User: The target is a DUF6968 domain-containing protein from Pseudomonadota.

Target sequence: MSTEQDDFQVSLERRLKVQRNPDSIVDIIIQIGYPKWTEPDIEARCPVAIRGDLGRVSDIAGIDPIDAMKNALTFVETYLKQKDSQTKVLWPDGESYF

Starting nanobody, numbered sequentially rather than by an antibody scheme: QVQLVESGGGLVQAGASLRLSCAASGSIFSGYLIYSGWYRQAPGKQRELVAAIRISDGIANYADSVKGRFTISRDRAKNMVYLQMNSLKPEDTAVYYCNFKSYRGGEFEESWGQGTQVTVSS

Backbone model:
Amino acid sequence: MSTEQDDFQVSLERRLKVQRNPDSIVDIIIQIGYPKWTEPDIEARCPVAIRGDLGRVSDIAGIDPIDAMKNALTFVETYLKQKDSQTKVLWPDGESYF
Amino acid sequence: QVQLVESGGGLVQAGASLRLSCAASGSIFSGYLIYSGWYRQAPGKQRELVAAIRISDGIANYADSVKGRFTISRDRAKNMVYLQMNSLKPEDTAVYYCNFKSYRGGEFEESWGQGTQVTVSS
Repeated sequence: MSTEQDDFQVSLERRLKVQRNPDSIVDIIIQIGYPKWTEPDIEARCPVAIRGDLGRVSDIAGIDPIDAMKNALTFVETYLKQKDSQTKVLWPDGESYF
Repeated sequence: QVQLVESGGGLVQAGASLRLSCAASGSIFSGYLIYSGWYRQAPGKQRELVAAIRISDGIANYADSVKGRFTISRDRAKNMVYLQMNSLKPEDTAVYYCNFKSYRGGEFEESWGQGTQVTVSS
């Protein structure tokens, strides 16, 4: 279960499950916000949360809004791969995510 | 943990050049999503970002106040980020801080140096 909702406007969302052991499966929700310039023409940021797990993270930086969104997606993919190596990341129907 | 050390500051006359260096400890450039920048803070003013660089390919952006005069660069092999400051003006007087933003172990981290003083006399 997510610990924070609506602390940023969500642009993209994906619902997943994490199986910590055969008897423990929990829901997580990947949320990506809207990337925005935070320093005009210098730096952008994109909000990210993994609800039910890591929670809200510091906004992901990029050289422009598109780069910040790309970095946000890369962060999520890298984190899920690392988590899958320790536990099992699943689609909602129980199929392996990776 | 990333440790950052700035150097190259000093007292110069208007029109002079300085090159600031930022040495990062460890294998910071072996990670991903690595962005660096130089900030400055004059007495009584808020800290401002003057230059930023994407470490992977060296693409850089600059504040309007320094465009054409300052150049940010990096050396991935030496774990260094530089700020070449040309045509310095008294308005550039500030403490300059290098900054790194990186991903490590499931965390997106931001690290700061202790700063180096740049003073430009008129």

Every structure and binding outcome here is a prediction from modeled complexes, not a measurement.

What does Y35I do?

Reply: The binder's Tyr35, in CDR1, lies against target Gly62, Ile63 and Asn71, and hydrogen-bonds to Asp67 and Asn71. The mutation is predicted to be strongly advantageous, and this mutant becomes the incumbent. Ile35 gives up those bonds and packs on target Ala61, Gly62 and Ile63, while binder Glu110 gains a salt bridge to target Arg45. A compact hydrophobic side chain probably fits this nonpolar stretch better.

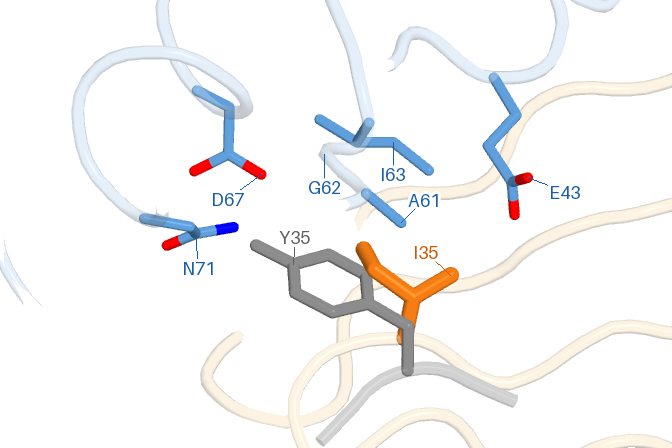
Y35I, with the old side chain gray, the new one orange, and target residues including Ala61, Gly62 and Ile63 blue. Throughout, dashed lines are the polar contacts of just the one model drawn; the text goes by what most predictions agree on, which may be fewer bonds.

User: What about N61D with G106E?

Reply: Binder Asn61, in CDR2, touches target Asp41, Ile42 and Ile63 and hydrogen-bonds to the backbone of both isoleucines. Gly106, in CDR3, grazes target Leu54, Phe75, Tyr79 and Gln82. The mutant is a far poorer predicted binder, with no reliable placement. Aspartate lacks asparagine's side-chain hydrogen-bond donor and brings negative charge near target Asp41, though Glu106 could also be responsible.

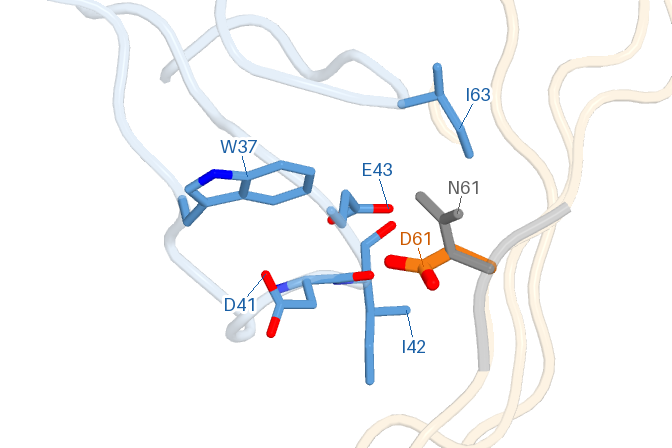
N61D laid onto the earlier design's pose, with target Asp41, Ile42 and Ile63.

User: And G105N?

Reply: Gly105, in the binder's CDR3, only brushes target Gln82. The mutation is predicted to be tolerated, with no real change, so the incumbent stays. Asn105 makes the same faint contact, suggesting that this position is peripheral.

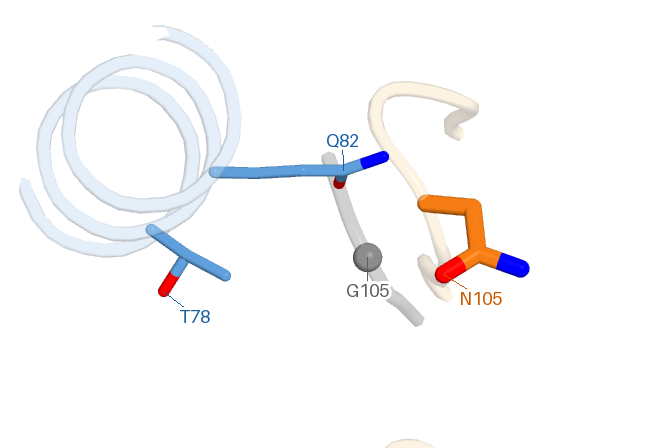
G105N beside target Thr78 and Gln82.

User: How does R54I fare?

Reply: The binder's Arg54, in CDR2, packs on target Ile63 and Asp67 and forms a salt bridge with that helical aspartate. Isoleucine is predicted to be severely damaging. The complex has no dependable model, plausibly because a short hydrocarbon cannot pair with the acid.

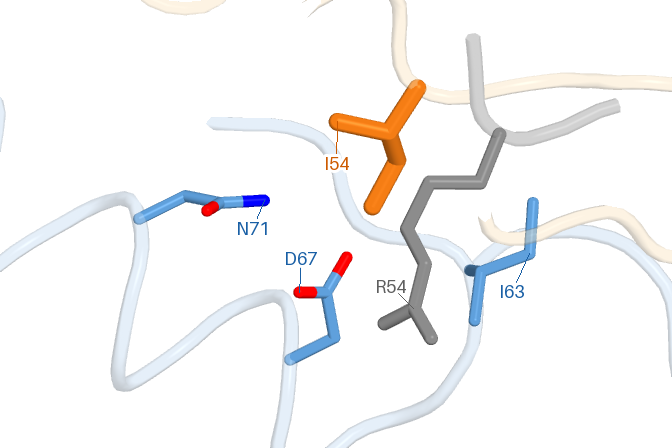
R54I with target Ile63, Asp67 and Asn71.

User: What happens with A52N plus R54K?

Reply: Binder Ala52, in CDR2, lightly touches target Ile42, Glu43 and Ile63, while Arg54 pairs with target Asp67. This is a much poorer predicted binder. Asn52 hydrogen-bonds to target Glu43 and the Ile42 backbone, and Lys54 keeps the salt bridge but sits near the like-charged target Lys70. Binder Ile35 and Asn61 both lose contact with target Ile63. Crowding or repulsion may outweigh the new bonds, but neither mutation can be singled out.

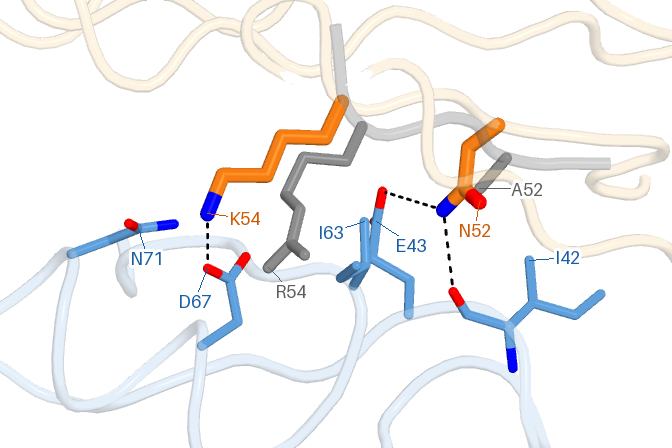
A52N and R54K with target Ile42, Glu43, Ile63 and Asp67.

User: What about N61S with G106Y?

Reply: Binder Asn61 bonds to the target backbone at Ile42 and Ile63, and Gly106 has only glancing contacts. The pair is predicted to be highly damaging. Tyr106 packs on target Leu54, Tyr79 and Gln82, but Ser61 retains only its packing and bond with Ile42. Serine is probably too short to bridge both segments, although the tyrosine's bulk may also hurt.

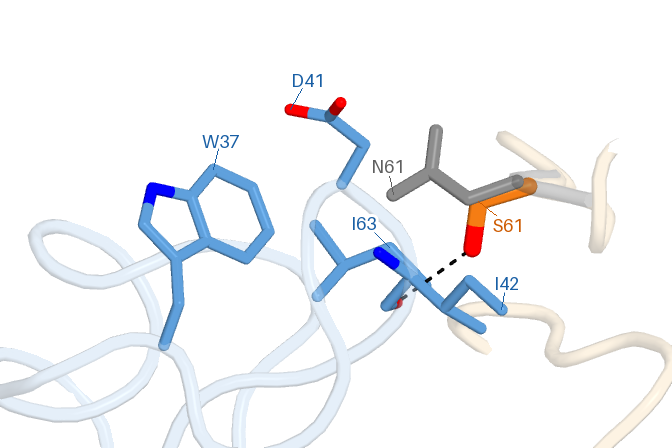
N61S near target Asp41, Ile42 and Ile63.

User: And R54G?

Reply: This removes the binder side chain that rests on target Ile63 and pairs with Asp67. The result is a far poorer predicted binder. Gly54 scarcely reaches Ile63, and binder Asp57 now lies close to target Asp67. An attraction seems to have been traded for a repulsion.

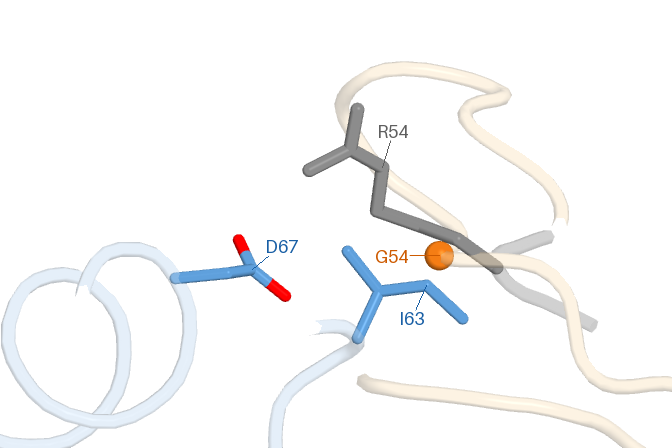
R54G with target Ile63 and Asp67.

User: How about R54K together with N61S?

Reply: Binder Arg54 supplies the salt bridge to target Asp67, and Asn61 the backbone bonds to target Ile42 and Ile63. Heavy damage is predicted. Lys54 keeps the bridge and hydrogen-bonds to target Asn71, but neither new residue holds Ile63, and binder Glu110 loses its bridge to target Arg45. Keeping the positive charge is apparently insufficient here, though lysine's own effect remains unresolved.

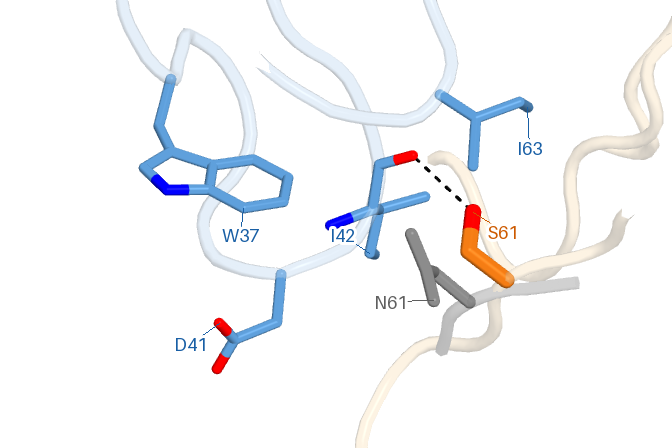
N61S in the mutant also carrying R54K, with target Asp41, Ile42 and Ile63.

User: What do I35W and N61V do?

Reply: Binder Ile35 covers target Ala61, Gly62 and Ile63, and Asn61 bonds to the target backbone. The mutant is a much poorer predicted binder and finds no convincing position. Tryptophan may be too large for the site, and valine's side chain cannot hydrogen-bond. Either could be enough.

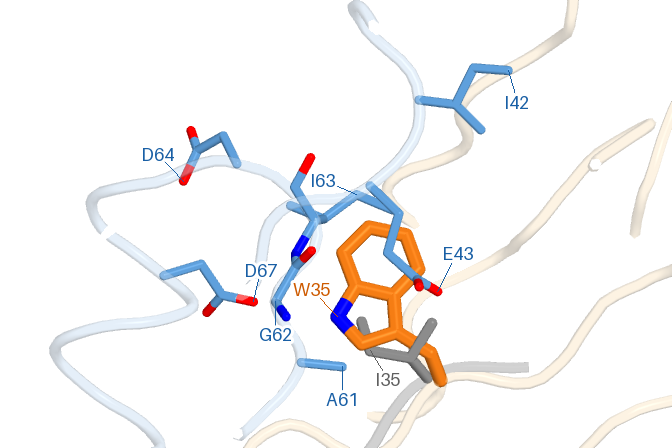
I35W laid onto the earlier design's pose, with target Ala61, Gly62 and Ile63.

User: And I35P?

Reply: Binder Ile35 sits where the target strand bearing Ala61 and Gly62 runs into the Ile63 loop. Proline is predicted to be damaging, though not drastically. It touches the same three residues, but binder Arg54 loses its packing on target Ile63, and Lys101 its packing on target Glu43. The rigid ring may shift the surrounding binder backbone.

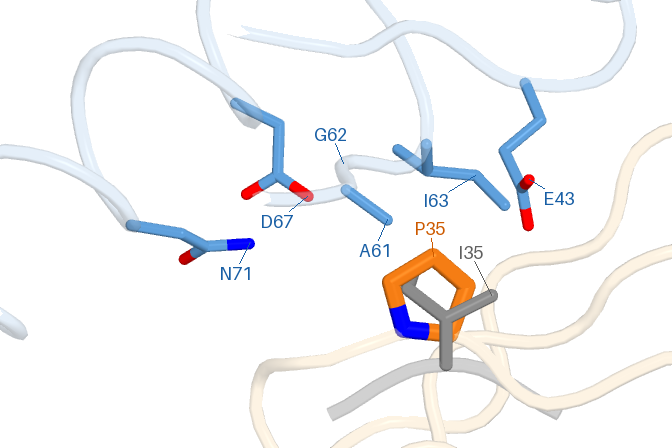
I35P against target Ala61, Gly62 and Ile63.

User: What about I34L with E107D?

Reply: Binder Ile34, in CDR1, skims target Ala61 and Asn71, and Glu107, in CDR3, skims target Phe75. Predicted binding is essentially unchanged, and the incumbent stays. Leu34 packs on Asn71, while Asp107 remains marginal. Both mutations preserve the side chain's character at lightly engaged positions, which probably explains the tolerance.

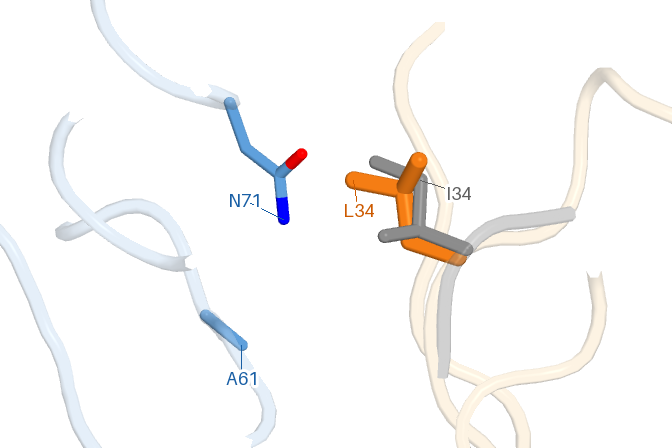
I34L with target Ala61 and Asn71.

User: How does R54N fare?

Reply: Binder Arg54 offers both length against target Ile63 and a charge for Asp67. Asparagine is predicted to be very damaging. It still touches Ile63 and hydrogen-bonds to Asp67, but binder Asp57 nears that acid, despite gaining a salt bridge to target Lys70. Binder Asn61 also loses its bond to target Ile42. A neutral hydrogen bond appears unable to replace the charged pairing.

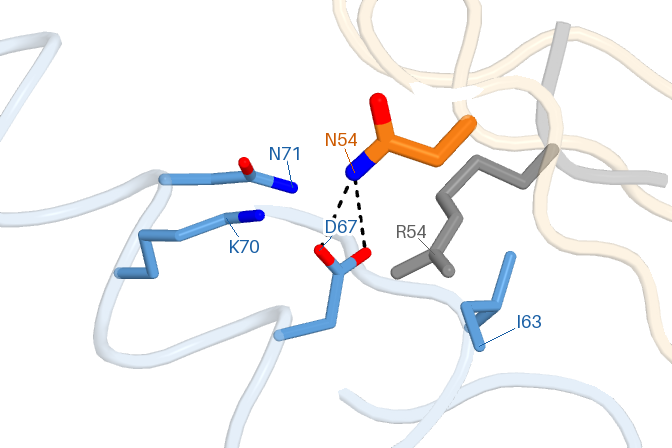
R54N with target Ile63, Asp67, Lys70 and Asn71.

User: What happens with I59T and F108Y?

Reply: Binder Ile59, in CDR2, hardly meets target Ile63, while Phe108, in CDR3, packs on target Ile60 and Phe75. The mutant is a better predicted binder and becomes the incumbent. Thr59 settles against Ile63. Tyr108 keeps the ring's contacts, adds target Ser58, and hydrogen-bonds to the backbone of target Ala61. A hydroxyl anchoring the ring to that strand is a plausible benefit, but Thr59 may share the credit.

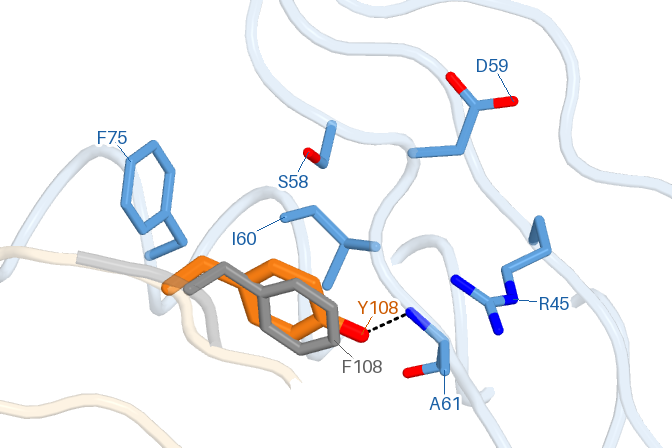
F108Y with target Ser58, Ile60, Ala61 and Phe75.

User: And I35Y with A52S?

Reply: Binder Ile35 packs on target Ala61 through Ile63, and Ala52 lies at the edge of target Ile42, Glu43 and Ile63. The combination is predicted to be severely damaging, with no trustworthy arrangement of the complex. Restoring tyrosine probably undoes isoleucine's better fit, and Ser52 may add to the cost.

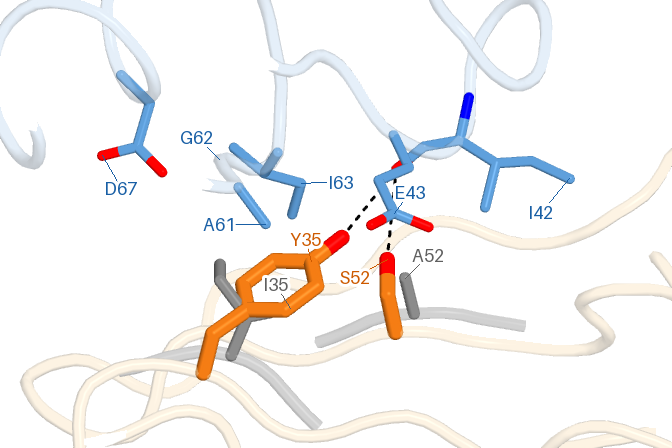
I35Y and A52S with target Ile42, Glu43, Gly62 and Ile63.

User: What about R54L with Y103R?

Reply: Binder Arg54 pairs with target Asp67. Tyr103, in CDR3, lies along the target's helical Asn71, Thr74 and Phe75 and hydrogen-bonds to the Asn71 backbone. This mutant is a far poorer predicted binder, and its placement is uncertain. Losing the salt bridge could account for that, as with earlier uncharged replacements, so little can be said about Arg103.

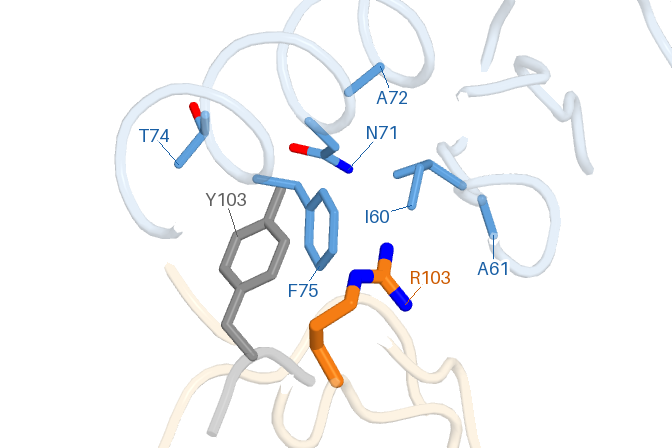
Y103R beside target Asn71, Thr74 and Phe75.

User: How do N61R and K101R fare together?

Reply: Binder Asn61 bonds to the backbone of target Ile42 and Ile63. Lys101, in CDR3, touches target Ala61 and forms a salt bridge with Glu43, close to the like-charged Arg45. The prediction is one of major damage. Arg61 keeps only the bond to Ile63, while Arg101 keeps the bridge but leaves Ala61. Binder Tyr103 and Tyr108 also lose some helix contacts, so the bulkier side chains may be displacing the interface.

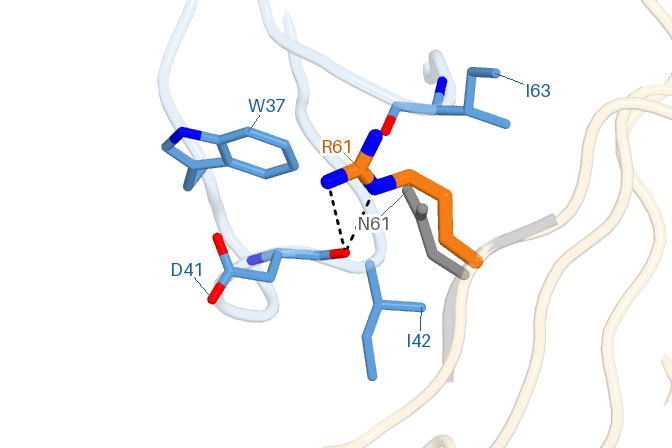
N61R with target Asp41, Ile42 and Ile63.

User: And N61V with Y108F?

Reply: Both binder residues hydrogen-bond to the target backbone, Asn61 at Ile42 and Ile63, and Tyr108 at Ala61. Tyr108 also packs on target Ser58, Ile60 and Phe75. The mutant is a much poorer predicted binder, with no well-defined complex. Neither new side chain can hydrogen-bond. Valine is the stronger suspect, since earlier incumbents accommodate Phe108.

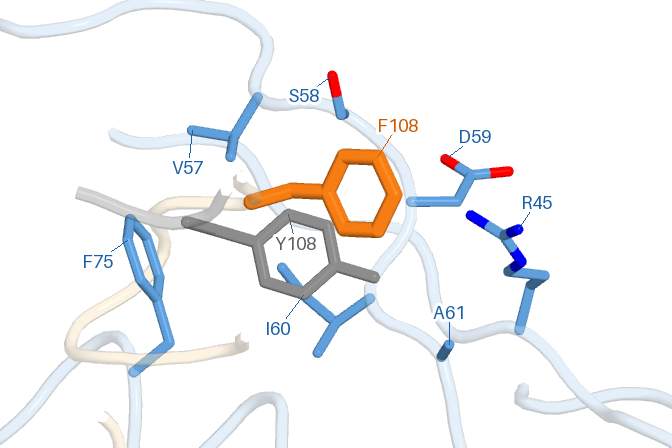
Y108F laid onto the earlier design's pose, with target Ser58, Ile60, Ala61 and Phe75.

User: What does N61L do?

Reply: Binder Asn61 rests on target Asp41 and Ile42 while bonding to the Ile42 and Ile63 backbone. Leucine alone is predicted to be severely damaging, and no credible binding position emerges. Since it resembles asparagine in size, the polar amide is probably what matters.

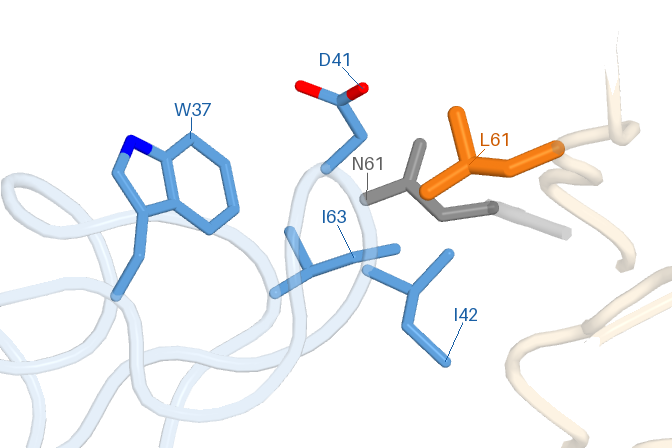
N61L with target Trp37, Asp41, Ile42 and Ile63.

User: What about Y103A with E109V?

Reply: Binder Tyr103 packs on target Asn71, Thr74 and Phe75 and bonds to the Asn71 backbone. Glu109, also in CDR3, has no consistent target contact. The pair is predicted to be advantageous, giving a new incumbent. Ala103 only grazes Phe75, and Val109 stays clear of the target. Binder Lys101 regains packing on target Glu43, but Tyr108 leaves target Phe75 and Gly106 loses a backbone bond to target Gln82. These contacts do not explain the gain, and neither mutation can be credited alone.

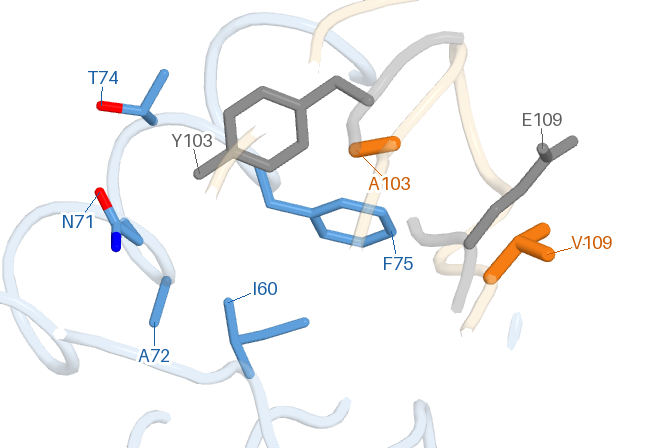
Y103A and E109V, with target Asn71, Thr74 and Phe75.

User: Which design is best overall, and what does this target want?

Reply: The incumbent carrying Y35I, I59T, Y103A, F108Y and E109V is a far better predicted binder than the start, and its interface is modeled with confidence.

Its sequence is: QVQLVESGGGLVQAGASLRLSCAASGSIFSGYLIISGWYRQAPGKQRELVAAIRISDGTANYADSVKGRFTISRDRAKNMVYLQMNSLKPEDTAVYYCNFKSARGGEYVESWGQGTQVTVSS

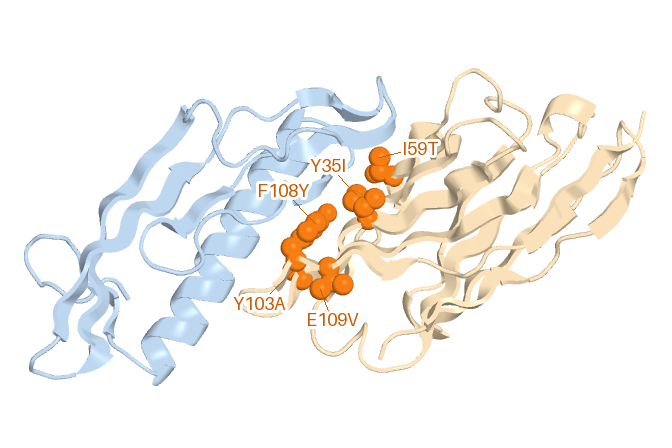
The whole final complex, with the target pale blue, the binder pale orange and side chains differing from the start as orange spheres.

The predictions favor a binder centered on target Ile63 and its neighbors. Binder position 35 does best with a compact hydrophobic isoleucine over target Ala61, Gly62 and Ile63. Position 54 favors arginine, pairing with target Asp67, and position 61 favors asparagine, bonding to the backbone of target Ile42 and Ile63.

Around that core, binder Tyr108 bonds to the target Ala61 backbone and Thr59 packs on target Ile63, though their benefit appears only as a pair. Binder Lys101 and Glu110 complement the charges of target Glu43 and Arg45, and framework Leu49 lies on target Glu39, Ile42 and Glu43, but none of these is varied alone. Binder positions 34, 105 and 107 accept the modest changes tried, and 103 does not need an aromatic ring.

The predictions argue against tyrosine or proline at binder position 35, an uncharged residue at 54, and replacing Asn61, especially with a hydrophobic side chain. Tryptophan at 35, lysine at 54 and larger residues at 52 or 106 are also suspect, although each appears only alongside another mutation.